The starting design was an antibody Fv modelled against a lipoyl-binding domain-containing protein from Eubacteriales, with its heavy chain (HC) and light chain (LC) loops spread over the target's strands and adjoining loops.

Target sequence: MVKIFKLPKMGSTMKEGTVGKYLVAVGDKVSEGDFLYEVETDKITNQVESDMKGYVRKLLVEEGTLVACQTPVLILSEDENEDIATYL

Starting design: VH: QVQLVQSGAEVKKPGSSVKVSCKASGGTFSVYVYSWVRQAPGQGLEYLGYIRTDDDRPNYNEKFKGRVTITADKSTSTAYMELSSLRSEDTAVYYCARNDRPGNSGDGAMGVWGQGTMVTVSS VL: DVVMTQSPLSLPVTLGQPASISCRSSQSLVSPNGDIYLNWFQQRPGQSPRRLIYKASNRASGVPDRFSGSGSGTDFTLKISRVEAEDVGVYYCMQNLYTPPTFGQGTKLEIK

Predicted starting complex, target first:
């Protein structure tokens, strides 16, 4: 199973946010509930958690980049060797 | 049953630096987050930052504006916190705390605590 | 920073009676997954803090079942069903959904 984590919408009026610091690196094994990356707004910094176990396969957005909500940010997969080419 | 043992109490002059150590035992199977928290006399708890022992990128509370440096020695499972340009208001007990599960576990935060290190800054 | 406000700041309690401590956050602590990132710590006199509760209502290992946590959103409660002498100390709530993690100012529990 491959999952794409996206910039979350954290309020009904939020349209964009900055990808802050990544808290994981490509190749890391993560568990459900582990924090993966920060999302910065002009008020506070939120931490985005994983909802699954898996391996970090790709970081899609450079730290410090302002992107729209629902922009893909990070790819996880359950199998560390799973083909992810169709998601790039 | 991991134990965190911190270095002994220190008395420092204003303007100097202090480096506190936090040695863990029993953590050789996985990557852990070590956080640093301080408590001024009679006051509450204040977060300083953390490091994950396999990562050369510590995270800092912006309030400390480059005065804090957090490092780890993976081979000895020892984390360090150095605070520079000390002032009298830095007088506090400094605690290390480790997540009680590997990684950046949100439900494991600060699950294990060291005994604390008293740092006294006096002129 | 997310502000955590505790009440009361001082809580005298008779042995064997219940105690209740409130914590309010300036932002919702509910994640997109529905998890609640509110923790409770106990600091006995002269000791390091000890985690009691994580994710609002889950007892940490070794914590007696007389301790319970509840709440969601911005309002949280720690309850002790029957206070014992060993429960004397300061209790802190902490949020770890937002960076940096932040603590409440503490509630000192004392035996009358």

Numbering runs sequentially along each chain and follows no antibody scheme. In CDR-H2, HC R52 and R57 formed salt bridges with target D28 and E63, respectively. CDR-H3 made backbone hydrogen bonds with target G33 and F35, as CDR-L3 did with target T45 and Q47, while CDR-L1 gathered around target E49. All structures and binding effects described here are computed estimates that experiments would have to confirm.

## Variant 1: HC 50, HC 57 and LC 31

Y to R at HC position 50, R to K at HC position 57 and S to E at LC position 31 were together computed to be strongly unfavorable. HC Y50 had grazed target L23, HC R57 had engaged target K21 and E63, and LC S31 had hydrogen-bonded to target E49. The variant had no reliable pose. Repulsion between the new glutamate and E49 was plausible, but no mutation could be blamed individually.

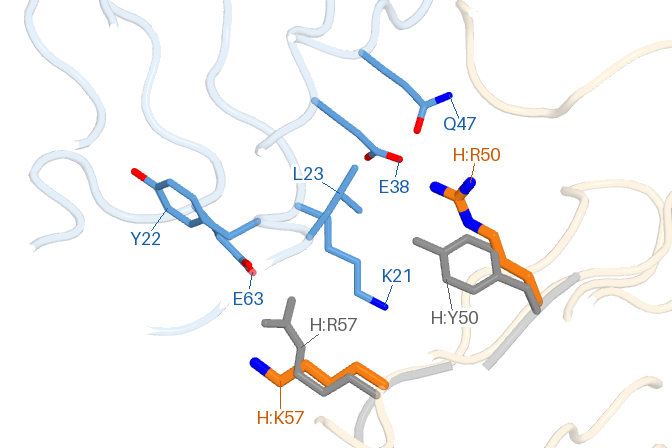
HC R to K at 57 and Y to R at 50 are overlaid on the earlier pose, with old side chains gray, new ones orange and target residues, including K21, L23 and E63, blue. Here and below, any dashes link polar atoms that lie close in one sampled model; the text counts only contacts that most of the models share.

## Variant 2: HC 104

N to S at HC position 104, in CDR-H3, was computed to be unfavorable. The asparagine had packed against target F35 and shared a backbone hydrogen bond with it. The variant could not be placed confidently, although the shorter serine may have offered too little packing surface.

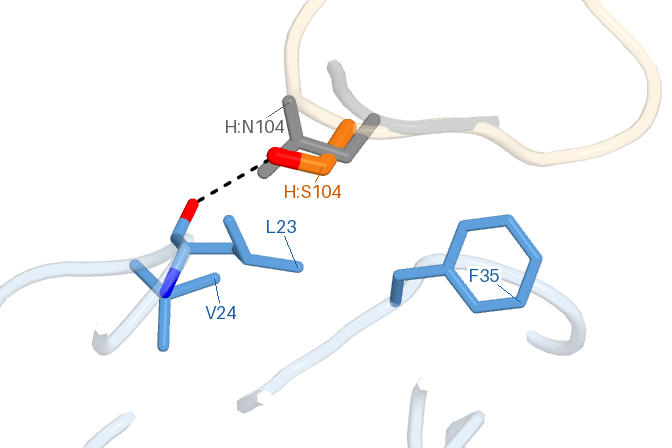
HC N to S at 104 is shown with target L23, V24 and F35.

## Variant 3: LC 96

In CDR-L3, N to A at LC position 96 was computed to be highly unfavorable. N96 had hydrogen-bonded through its backbone to target Q47. Alanine could in principle do the same, so that contact did not explain the result, and no dependable pose emerged.

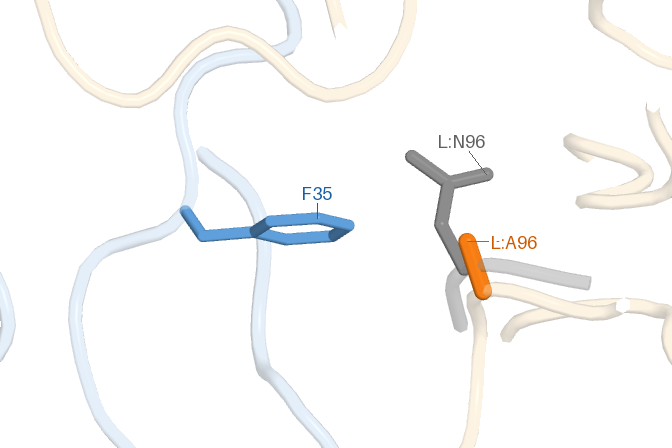
LC N to A at 96 appears with target F35.

## Variant 4: LC 31

The computed effect of S to R at LC position 31 was strongly unfavorable. This CDR-L1 serine had hydrogen-bonded to target E49, and the variant's pose was uncertain. Arginine complements the charge of E49, so the result suggested that a small side chain mattered more here, consistent with the glutamate in variant 1.

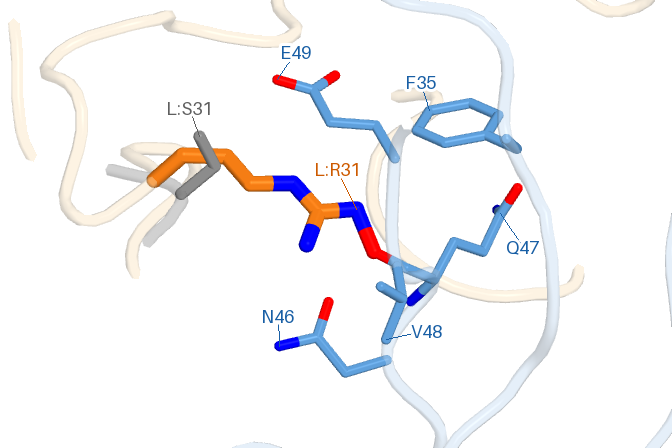
LC S to R at 31 is drawn with target F35, Q47 and E49.

## Variant 5: HC 57, LC 97 and LC 98

Combining R to D at HC position 57, L to T at LC position 97 and Y to N at LC position 98 was computed to be unfavorable. HC R57 had paired with target E63, LC L97 had bonded backbone to backbone with target Q47, and LC Y98 had rested on target I44 and N46. Charge repulsion or reduced packing might have contributed, but the effects were inseparable and the pose unreliable.

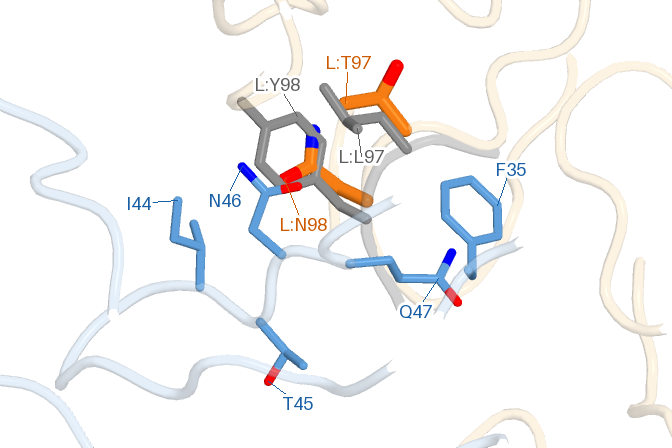
LC Y to N at 98 and L to T at 97 are shown with target I44, N46 and Q47.

## Variant 6: HC 106

G to D at HC position 106 was computed to be very unfavorable. This CDR-H3 glycine had made a main-chain hydrogen bond with target G33. No trustworthy pose was obtained, but aspartate may have crowded that close approach or brought negative charge too near target D34.

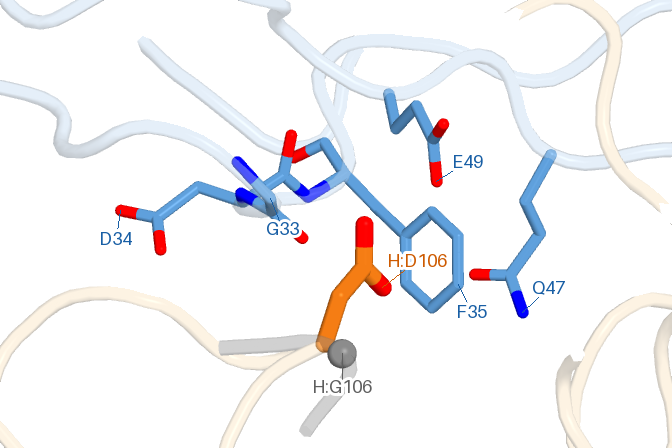
HC G to D at 106 is overlaid on the earlier pose with target G33, D34 and F35.

## Variant 7: HC 55

D to R at HC position 55 was computed to be favorable, and this variant replaced the start as the working design. The CDR-H2 aspartate had made no steady target contact, whereas arginine formed a salt bridge with target D28. A long, positive side chain evidently suited this acidic spot.

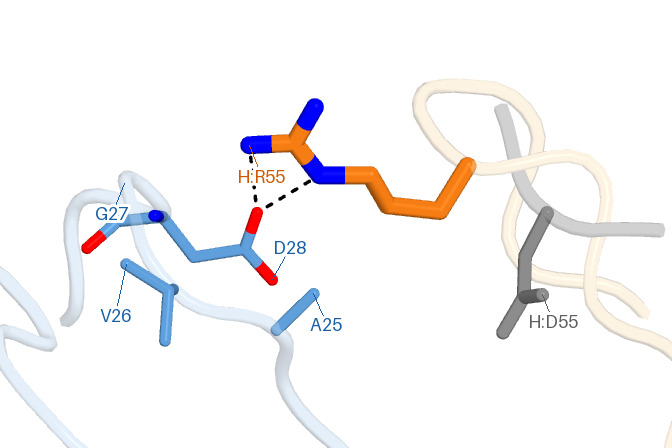
HC D to R at 55 appears with target A25 through D28.

## Variant 8: LC 99

Against the new working design, T to Q at LC position 99 was computed to be unfavorable. Glutamine kept the threonine's backbone hydrogen bond and packing with target T45, and added packing and a hydrogen bond with target Q47. These richer CDR-L3 contacts did not account for the outcome.

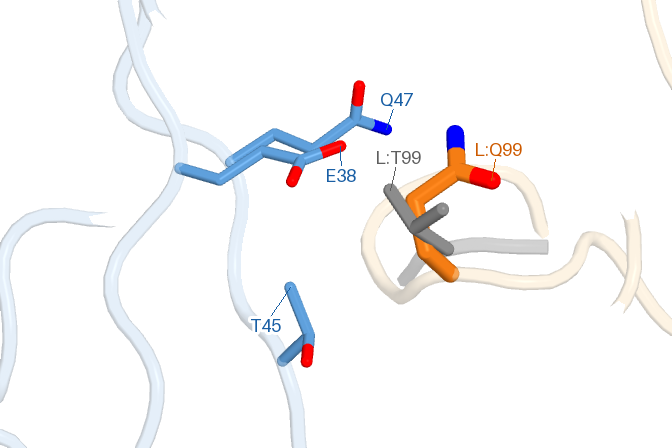
LC T to Q at 99 is shown with target E38, T45 and Q47.

## Variant 9: HC 105

An unfavorable effect was computed for S to P at HC position 105. Serine had lightly touched target G33 and D34, while proline only brushed F35. LC Y98 gained packing on target T45, but the salt bridges from HC R52 to target D28 and HC R57 to target E63 disappeared. Proline's rigid backbone may have altered CDR-H3 enough to disturb how CDR-H2 sat.

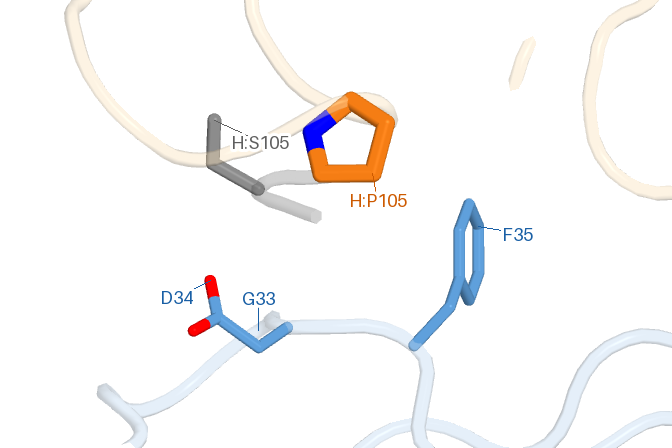
HC S to P at 105 is drawn with target G33, D34 and F35.

## Variant 10: HC 55

R to T at HC position 55 was computed to be strongly unfavorable. The salt bridge to target D28 gave way to a glancing contact, the pose shifted, and HC R52 and R57 lost their salt bridges too. Threonine, like the original aspartate, lacks arginine's reach and positive charge, which probably helped anchor the loop.

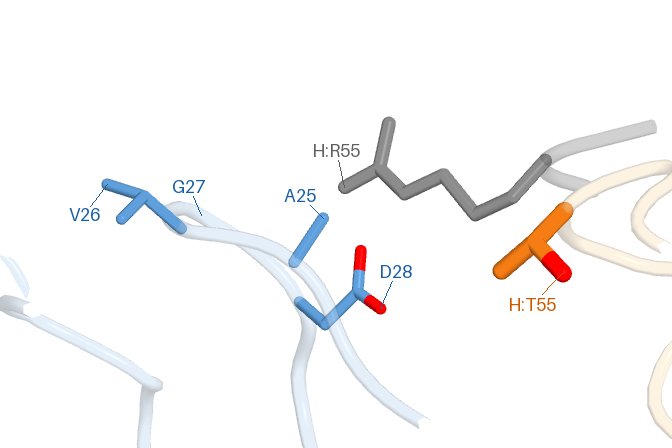
HC R to T at 55 appears with target A25 through D28.

## Variant 11: HC 53, HC 57 and LC 98

Together, T to A at HC position 53, R to Y at HC position 57 and Y to F at LC position 98 were computed to be favorable, and all three entered the working design. HC 53 had no steady target contact before or after. HC R57 had bonded to the backbone of target Y22 and paired with E63, whereas tyrosine merely grazed Y22. LC F98 preserved the packing on target I44 and N46. The contacts neither explained the gain nor singled out a mutation, but the E63 bridge appeared dispensable in this combination.

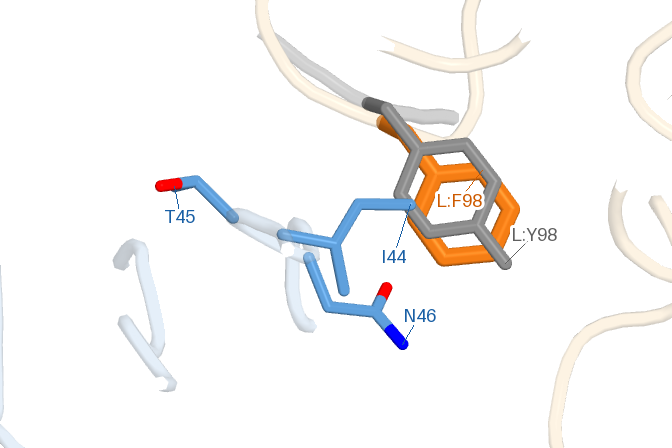
LC Y to F at 98 is shown with target I44, T45 and N46.

## Variant 12: LC 35

In CDR-L1, D to N at LC position 35 was computed to be favorable and was carried forward. Aspartate had held a negative charge close to target E49, while asparagine hydrogen-bonded to it. The neutral amide probably relieved repulsion and supplied a donor with little change in size.

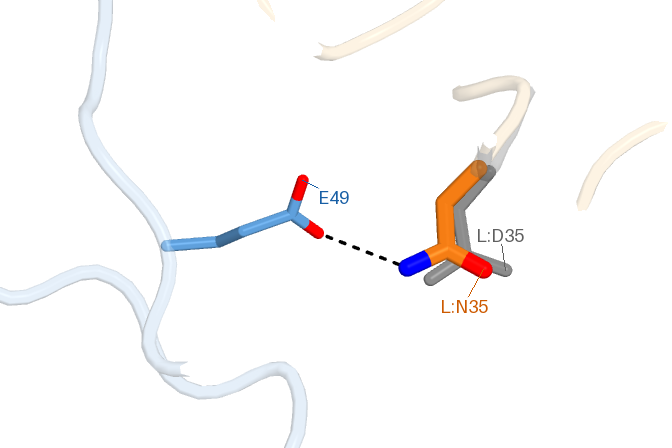
LC D to N at 35 is drawn with target E49.

## Variant 13: HC 105

S to D at HC position 105 was computed to be roughly neutral and was not kept. Serine's faint contact with target G33 and D34 became a like-charge approach to D34. HC R101 gained a hydrogen bond to the backbone of target E32 and HC N104 gained packing on target F35, while hydrogen bonds from HC N59 to target E38 and LC Y37 to target E49 were lost. These changes may have cancelled out.

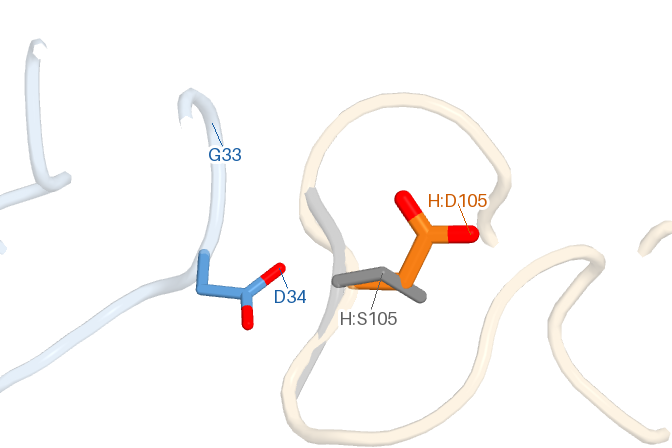
HC S to D at 105 appears with target G33 and D34.

## Variant 14: HC 101

The mutation R to S at HC position 101, in CDR-H3, was computed to be unfavorable. Arginine had only skimmed target S31 and E32, and serine made no steady contact, though HC N104 gained a hydrogen bond to the backbone of target L23. The contacts explained little, but longer-range attraction to this acidic loop may have been lost.

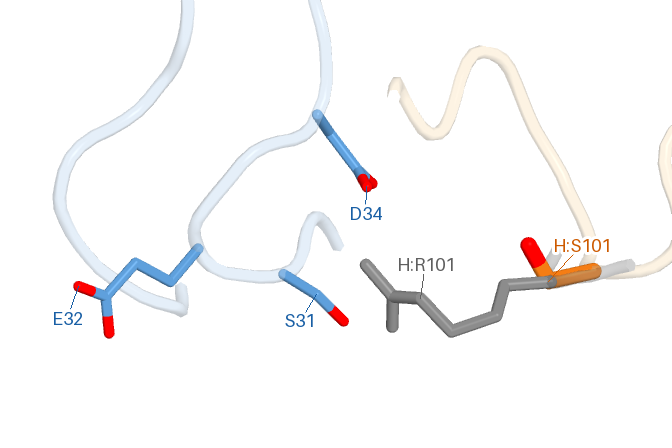
HC R to S at 101 is shown with target S31, E32 and D34.

## Variant 15: HC 52

For R to H at HC position 52, the computed effect was unfavorable. The CDR-H2 arginine had formed a salt bridge with target D28, whereas histidine made no lasting contact, presumably because it is shorter and mostly uncharged at neutral pH.

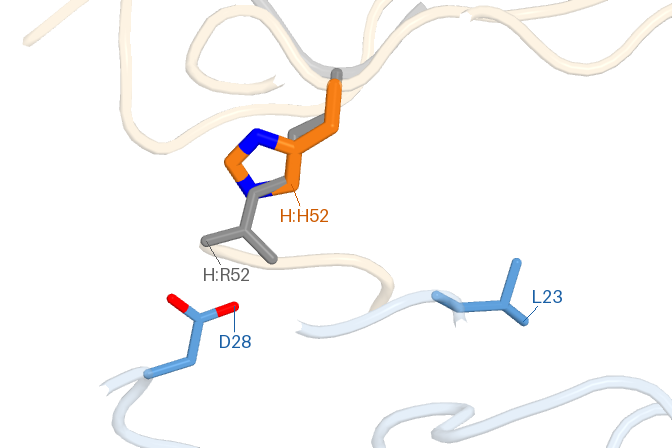
HC R to H at 52 is drawn with target L23 and D28.

## The final design and what the predictions favor

Variant 12 was the best overall and was computed to be far more favorable than the start. It carried HC T to A at position 53, D to R at 55 and R to Y at 57, with LC D to N at position 35 and Y to F at 98. Its interface was predicted with confidence.

Final design: VH: QVQLVQSGAEVKKPGSSVKVSCKASGGTFSVYVYSWVRQAPGQGLEYLGYIRADRDYPNYNEKFKGRVTITADKSTSTAYMELSSLRSEDTAVYYCARNDRPGNSGDGAMGVWGQGTMVTVSS VL: DVVMTQSPLSLPVTLGQPASISCRSSQSLVSPNGNIYLNWFQQRPGQSPRRLIYKASNRASGVPDRFSGSGSGTDFTLKISRVEAEDVGVYYCMQNLFTPPTFGQGTKLEIK

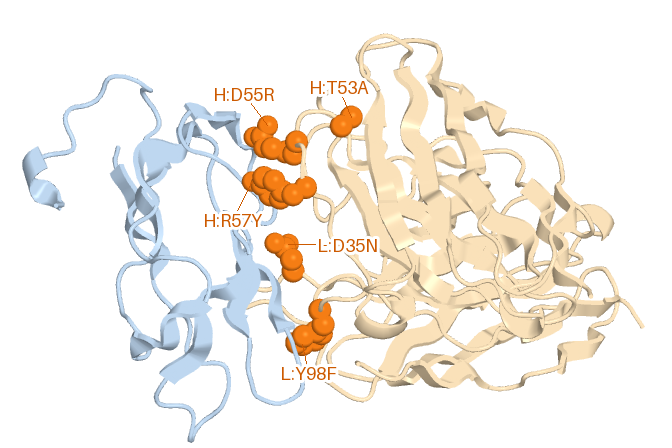
The whole final complex is shown with the target pale blue, the binder pale orange and side chains that differ from the start as orange spheres.

The predictions favored meeting the target's acidic residues in different ways. Target D28 was best served by long, positive side chains, the arginines at HC 52 and 55. Target E49 suited neutral hydrogen-bond donors, namely LC S31, N33, N35 and Y37.

They also favored preserving the backbone hydrogen bonds, with HC N104 and G106 against target F35 and G33, and LC N96, L97 and T99 along target Q47 and T45. The best design kept an aromatic ring at LC 98 over target I44 and N46, although that position was never varied alone.

The changes to avoid, by these predictions, were a large charged residue at LC 31, an acid at LC 35 or HC 106, proline at HC 105, and loss of arginine at HC 52, 55 or 101. Extra contacts alone, as with glutamine at LC 99, did not guarantee better predicted binding.